The target is a transcription factor zinc-finger domain-containing protein from Hyphomicrobiales.

Target sequence: MFDNVEIGIPCPKCGHKTQKTIAWIKANDTFSCDGCAAVIHLEHDELLRGLGEVDKSFDDLKRKIRDLSKSFKL

Starting minibinder: SNNLSPRERAQLEFYQKVEKLVKEFLADLKGKGVPITEESEQVGQNFLNKVAKALKEGEHFHEKLEAAMEEFRKDMLTNVAKSLILPQ

Backbone model:
């Protein structure tokens, strides 16, 4: 499921990537960087909208590629 | 010579159509306000390279294609998240 996908959230202060699931991101407005202890505000609504658009458009792309693969003798 | 077998022609045509679909996918996301960076474009090219490799290998093509698509999805989600967290 999309909510179980882990994304490495990069710290804007030090670049350390913290792995969080989409489910966690939906439930939290901030995270603490494990690398530098900075508290980072997530643009929660914008982030979820953008990730949601990627996921929806990717499902369409995936369907189209599968359909293509059925129509070719590869 | 550049003469392609029927199979090689089918593979080339399939690859070119997939390339067009990937480009349309990225353009669609841009039109929806999703940040698409040079790194996201590279993710798309990495996927296309894996498709080309799977076509050339032949065996287990559908499994390799599905795996490449899942990797593409994860890499796109990661790069878009990075762009939305780290301002350009």
């Amino acid at each position: 499921m999309f909510d179980n996908v882990e994304i490495g959230i990069p710290c804007p202060k030090c670049g350390h990537k913290t792995q969080k699931t989409i489910a966690w991101i939906k439930a939290n407005d901030t995270f603490s960087c494990d690398g530098c202890a900075a508290v980072i505000h997530l643009e929660h609504d914008e982030l979820l909208r953008g990730l949601g658009e990627v996921d929806k458009s990717f499902d369409d792309l995936k369907r189209k590629i599968r359909d293509l693969s059925k129509s070719f003798k590869l | 010579s550049n003469n392609l077998s029927p199979r090689e022609r089918a593979q080339l045509e399939f690859y070119q159509k997939v390339e067009k679909l990937v480009k349309e996918f990225l353009a669609d996301l841009k039109g929806k306000g999703v940040p698409i960076t040079e790194e996201s474009e590279q993710v798309g090219q990495n996927f296309l390279n894996k498709v080309a490799k799977a076509l050339k290998e032949g065996e287990h093509f559908h499994e390799k294609l599905e795996a490449a698509m899942e990797e593409f999805r994860k890499d796109m989600l990661t790069n878009v998240a990075k762009s939305l967290i780290l301002p350009q």

All structures and binding outcomes here are computed predictions, and none has been measured.

Trial 1 is Q11K/V22I, and the binder is predicted to bind about as well as before. On its first helix, K11 now rests against target L74 and I22 against target L61, where the old side chains only grazed them. Binder V18 loses target I65, which may offset those gains. The template, meaning the best design so far, remains the starting sequence.

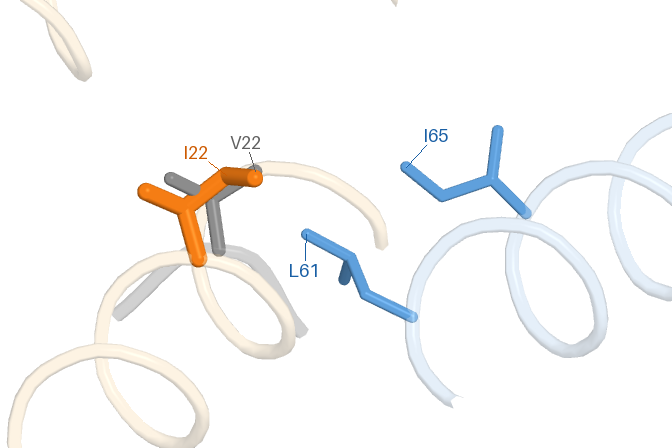
V22I beside target L61 and I65, with the old side chain gray, the new one orange and target residues blue. In every panel, a dashed line is a polar contact in that particular model; the text counts only contacts that most of the models share.

Relative to the template, E13A/E66K/I85L seems to leave predicted binding unaffected. Binder A13 gives up contact with target F72, and K66 loses the salt bridge to target R66. In the binder's tail, L85 keeps the hydrophobic partners of isoleucine and adds target I25. None of these edits is kept.

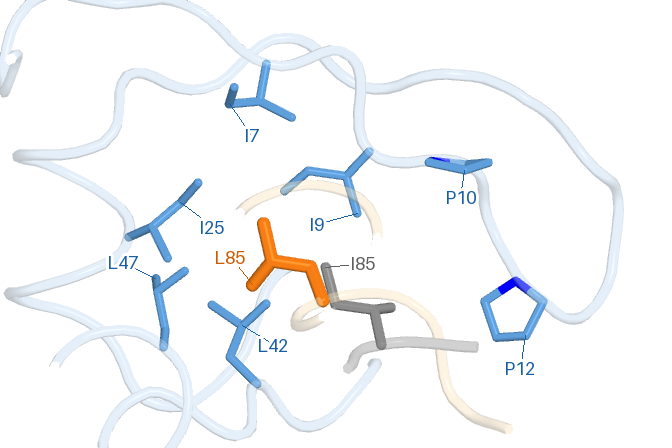
I85L among target I9, I25, L42 and L47.

F61Y/A81R makes the binder neither stronger nor weaker in the model, so the template stands. On helix 3, Y61 meets target L74 as phenylalanine does. The small A81 sits against target I7, whereas the long, charged arginine only brushes target L47 and L51.

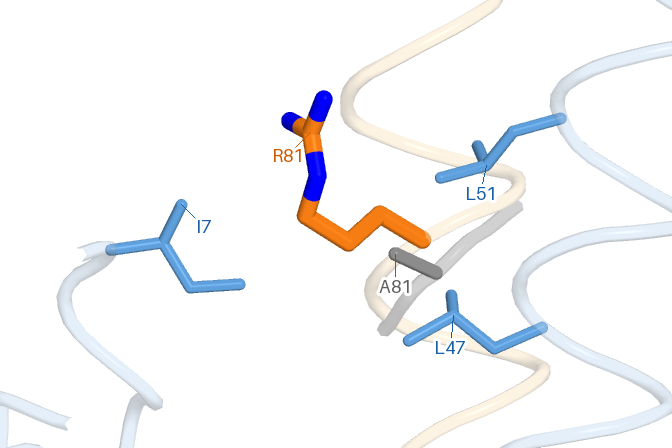
A81R near target I7, L47 and L51.

Put in F47S/L86Q and the target is expected to find an essentially unchanged partner. Serine on helix 2 no longer reaches target I65, while Q86 in the tail stays on target P12 and hydrogen-bonds to the backbone of target C11. Loss and gain may cancel, and neither edit is kept.

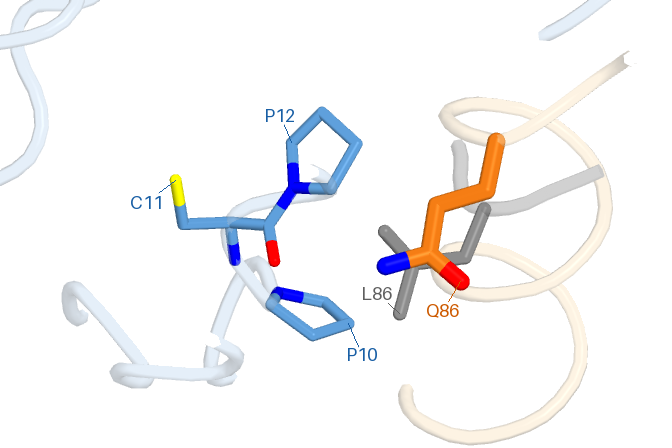
L86Q beside target P10, C11 and P12.

The model estimates that F47L/F72M/L86R does little to binding. Both replacements for phenylalanine cover less: binder L47 only skims target I65, and M72 holds target F58 but lets go of L61. Binder R86 leaves target P12. Binder L21 picks up target I65, perhaps compensating, and the template stays.

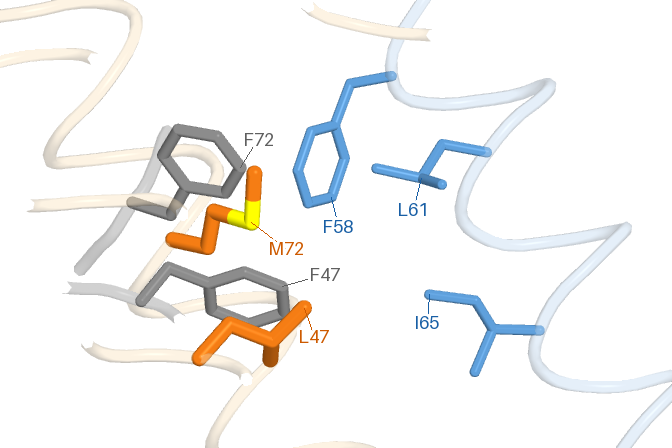
F72M and F47L with target F58, L61 and I65.

Next is K32R/L86K, and predicted binding is about the same. At the end of helix 1, R32 retains the backbone hydrogen bond to target R49 but loses the salt bridge to target E53, despite keeping the positive charge. Binder K86 trades target P12 for a salt bridge with target E46. Both edits are dropped.

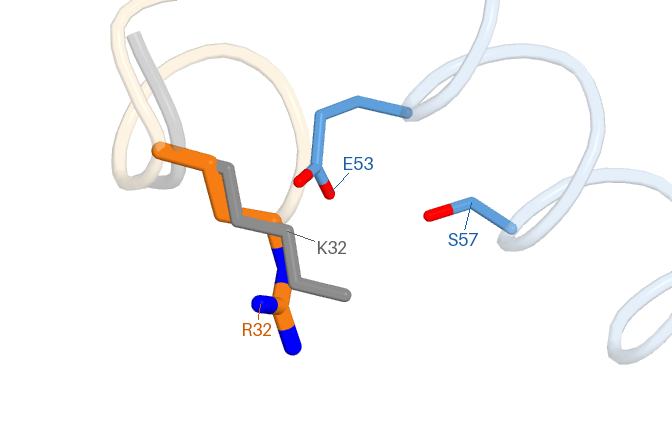
K32R near target E53 and S57.

With E13Y/L55E in place, computed binding is much as before, and the template holds. Binder Y13 lies against target F72, as the glutamate does. On helix 2, charged E55 all but loses the hydrophobic contact with target L74, suggesting that this contact is dispensable here.

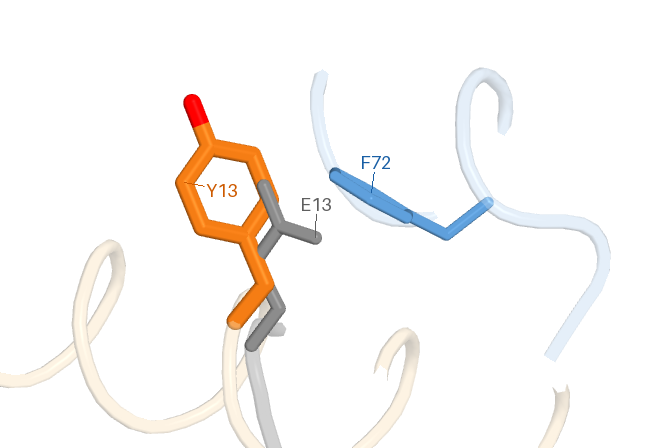
E13Y beside target F72.

Compared with the template, R7K/L21K/M69K appears neutral for modelled complex formation and is not kept. Binder K7 loses a faint contact with target L74, K21 keeps target K64 but not L68, and K69 keeps target I65 but not F58 or K62. Charges on a hydrophobic face usually carry a cost, and the contacts don't explain why none shows.

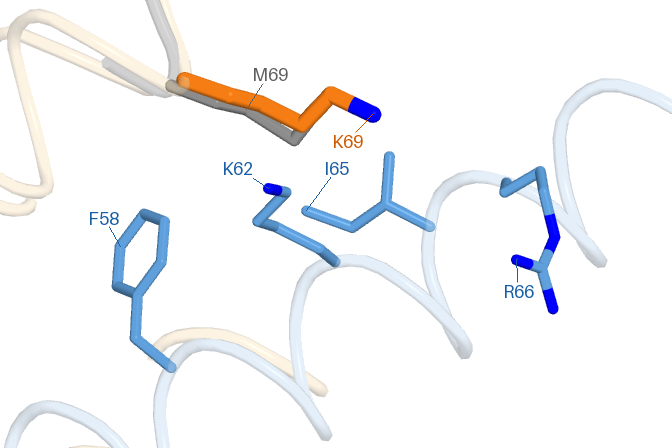
M69K among target F58, K62, I65 and R66.

K17R/L86I leaves the binder's predicted affinity about level. Binder R17 stays on target L68 but leaves target F72, while I86 shifts from target P12 to I9 and P10. This looks like a redistribution of contacts, and the template is unchanged.

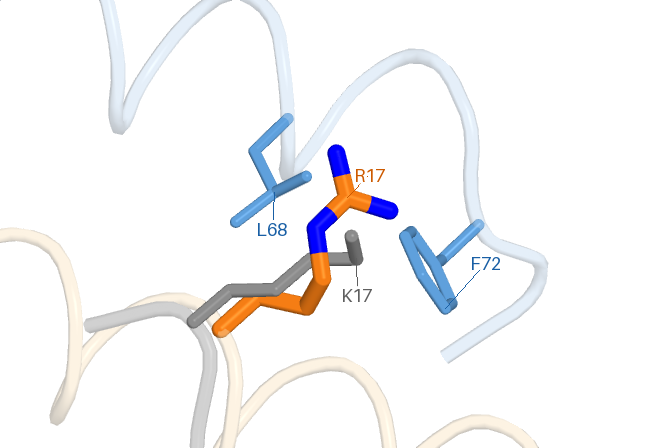
K17R near target L68 and F72.

If K17G/F72L/A81S is built in, the target should get a similar partner, according to the prediction. Without a side chain, binder G17 hardly meets target L68. On helix 3, L72 retains target F58 but loses L61, and polar S81 makes only glancing contact with the hydrophobic group around target I7. Binder H62 newly engages target L74, possibly making up the difference. Nothing carries forward.

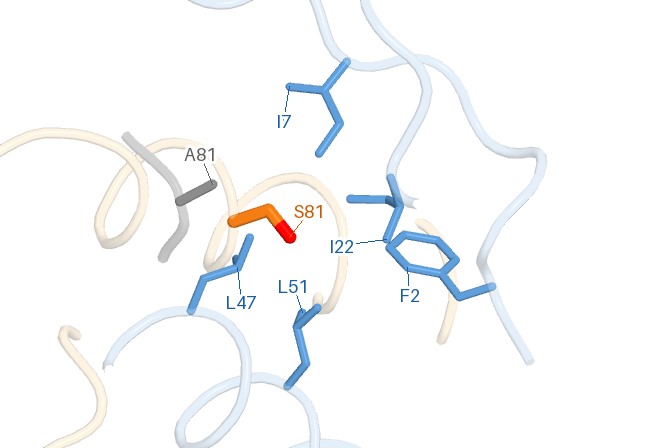
A81S among target F2, I7, I22, L47 and L51.

For E66K/M69L, the model estimates no real change in binding, so both edits are set aside. Binder K66 again forfeits the salt bridge to target R66, while L69 preserves the hydrophobic contacts with target F58 and I65. A new salt bridge from binder R73 to target D59 may help balance things.

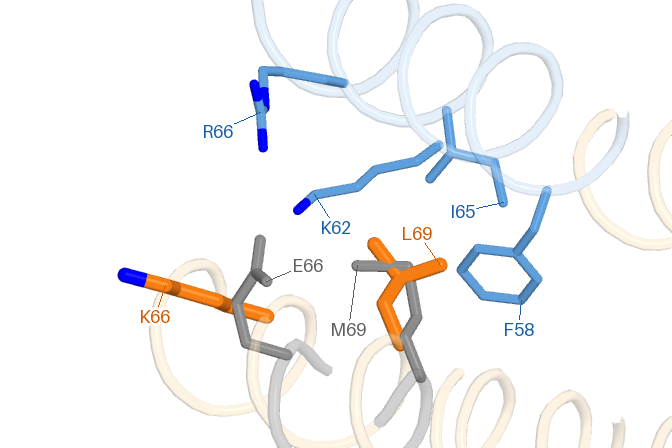
M69L and E66K with target F58, K62, I65 and R66.

Trial 12 examines G33Y/H62N/E66Y, which leaves predicted binding and the template where they are. In the loop after helix 1, Y33 gains a backbone hydrogen bond to target R49. Binder N62 is as marginal against target S69 as histidine is, and uncharged Y66 cannot keep the salt bridge to target R66.

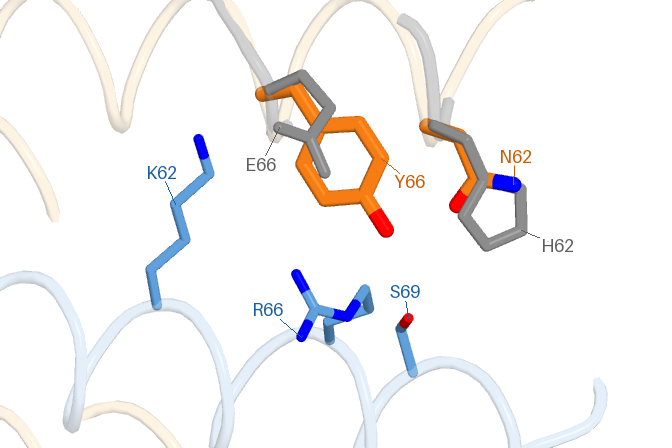
E66Y and H62N near target K62, R66 and S69.

Carrying H62Y/E66Q, the binder is expected to bind about equally well, and the edits are dropped. Binder Y62 only grazes target S69, and Q66 removes the charge that pairs with target R66. Lysine, tyrosine and glutamine have now all been tolerated at 66, so that salt bridge probably contributes little.

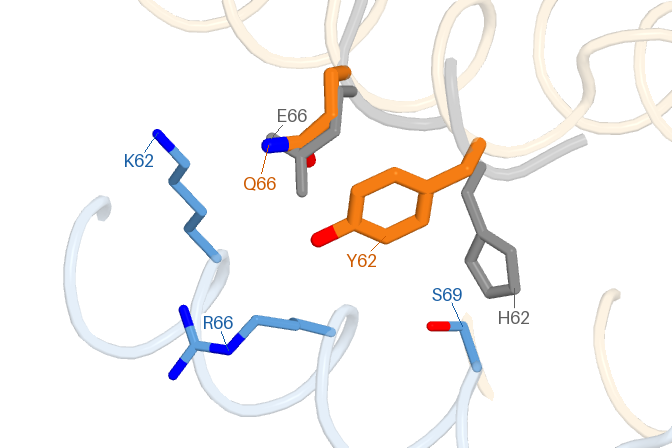
H62Y and E66Q near target K62, R66 and S69.

Relative to the template, R7K/T78S/L84Y is predicted to favor complex formation. At the end of helix 3, leucine 84 contacts only target L47, but tyrosine spreads across target E43, E46, L47 and G50, and its backbone hydrogen-bonds to that of E43. Binder S78 bonds to the backbone of target G8, where threonine merely brushes target I7. Binder K7, like the arginine, scarcely reaches target L74.

The binder's tail also resettles: I85 leaves target L42 for P12 and I40, and L86 pairs backbone to backbone with target H41. The broad ring and new hydrogen bonds plausibly anchor this end, though no edit is tested alone. All three go into the new template.

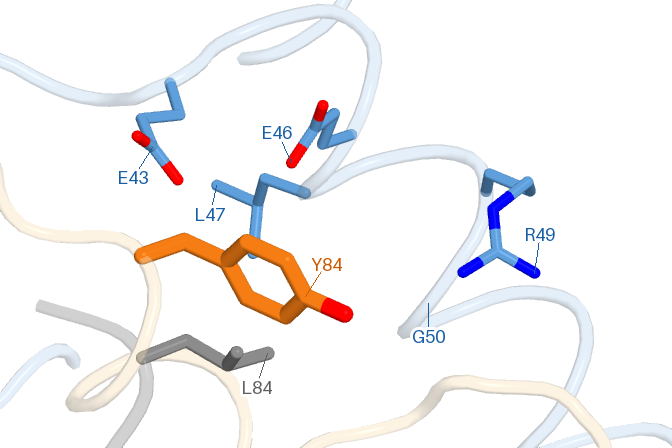
L84Y with target E43, E46, L47, R49 and G50.

N3H/Q16R renders the binder stronger in the prediction. Neither position 3, in its opening loop, nor position 16, on helix 1, has a lasting target contact before or after, so the contacts don't explain the gain. Both edits join the template.

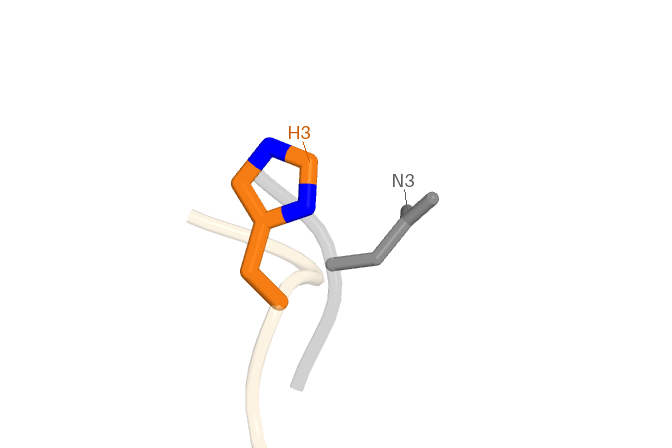
N3H, with no target residue close enough to draw.

Engineer in Q42K/K53E/M76F and the target is predicted to find a looser partner. Binder positions 42 and 53, on helix 2, stay clear of the target. On helix 3, F76 presses on target V54, which methionine only skims, but binder V34, F72 and L77 lose target E53, L61 and L51, respectively. The rigid ring may disturb nearby packing, although the charge edits could also matter. The template is retained.

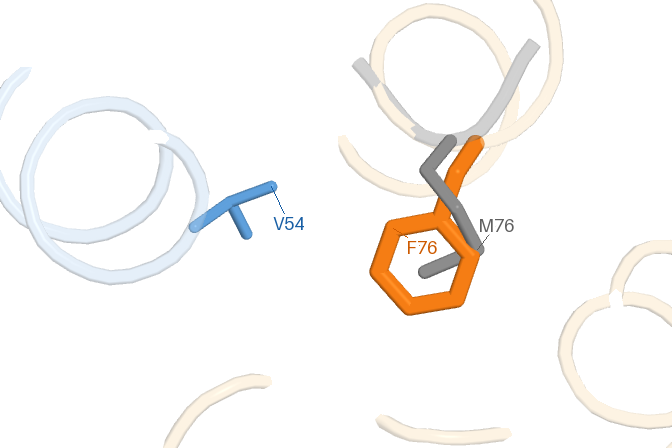
M76F beside target V54.

By the model's estimate, P6A/K23E does not appreciably change binding. Both positions are on helix 1, and neither holds on to the target before or after. Binder L21 gains target I65 with no evident benefit, and the edits are not kept.

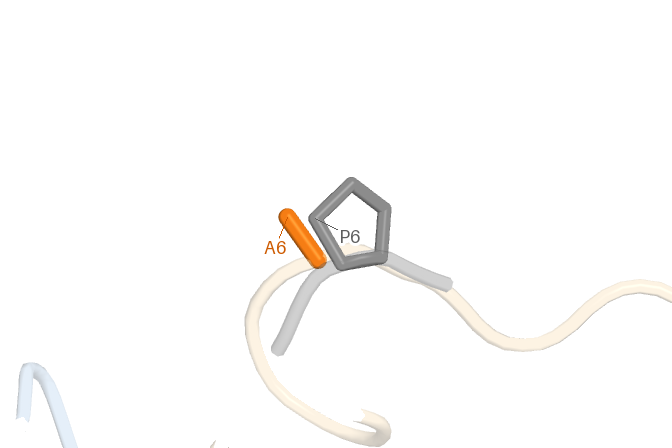
P6A, with no target residue near enough to show.

Now take E66Y/M76I/Y84D: predicted binding is greatly diminished. Binder D84 still touches target E46 and L47, but it loses target E43 and G50, including the backbone hydrogen bond, and puts a negative charge beside E46. Binder L86 also comes off target H41 and L42. Binder Y66 swaps its salt bridge for simple contact with target R66, and I76 stays marginal against target V54.

E66Y has been tolerated earlier, so lost ring packing and charge repulsion at 84 are the likeliest cause, though M76I cannot be cleared. The edits are discarded.

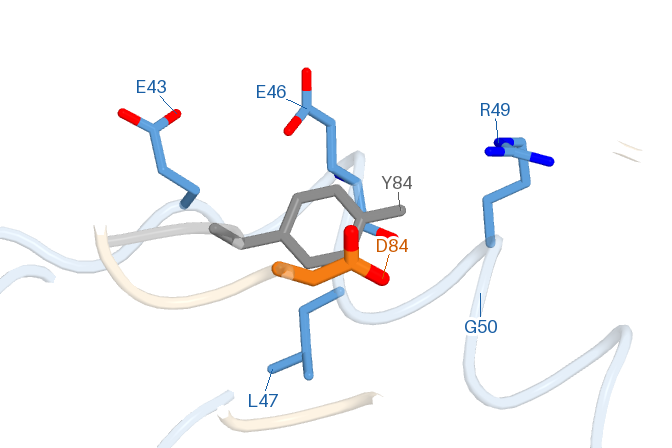
Y84D with target E43, E46, L47, R49 and G50.

With N49D/M76F in place, the binder is predicted to bind worse, and the template stays. Position 49, on helix 2, makes no stable target contact either way. Binder F76 again settles on target V54 while binder V34 and F72 lose target E53 and L61, and this time binder Y84 loses target G50. Similar losses with different companion edits point toward F76, without isolating it.

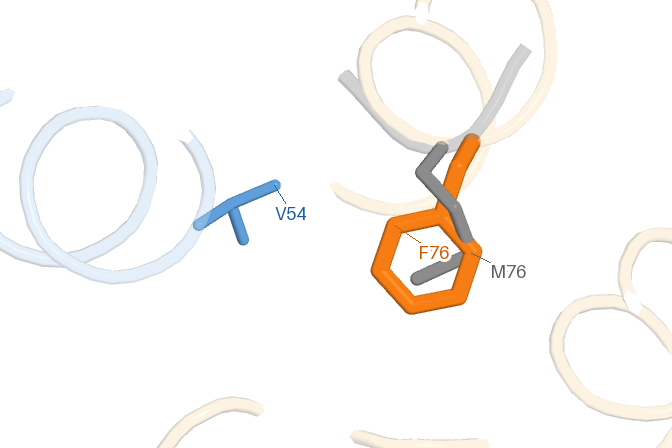
M76F next to target V54.

The best design overall is the starting binder plus N3H/R7K/Q16R/T78S/L84Y. It is predicted to bind far better than the start, and its interface is modelled with confidence.

Final sequence: SNHLSPKERAQLEFYRKVEKLVKEFLADLKGKGVPITEESEQVGQNFLNKVAKALKEGEHFHEKLEAAMEEFRKDMLSNVAKSYILPQ

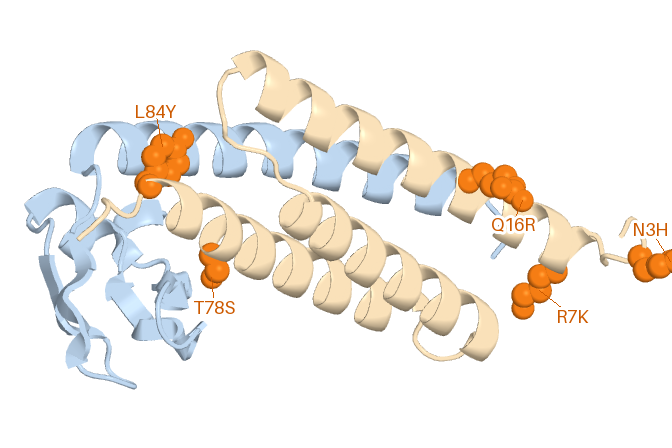
The whole final complex, with the target pale blue, the binder pale orange and side chains that differ from the start as orange spheres.

For this target, the predictions favor a long hydrophobic face laid along the helix from target L51 to S69 and onto the F72 and L74 beyond it. Binder F14, V18, F25 and L29 on helix 1 and L65, M69, F72, L77 and V80 on helix 3 supply aromatic and aliphatic side chains. Alongside them, binder D28 hydrogen-bonds to target S57, and binder R73 pairs with target D55. Most of these are never edited, so their importance is inferred from the structures. Binder positions 21, 47, 66, 69 and 72 tolerate substitution, at least in the starting background.

At the end of helix 3, the predictions favor a large aromatic residue, Y84, over target E43 to G50, together with a small hydrogen-bonding S78 by target G8. They also favor the accompanying tail arrangement, with hydrophobic I85 on target P12 and I40 and the L86 backbone paired with target H41. Binder H3 and R16 are favored as a pair, for no visible reason. They argue against an acidic residue at binder 84, next to target E46, and probably against phenylalanine at 76, where closer contact with target V54 comes with lost packing elsewhere and methionine is the safer choice.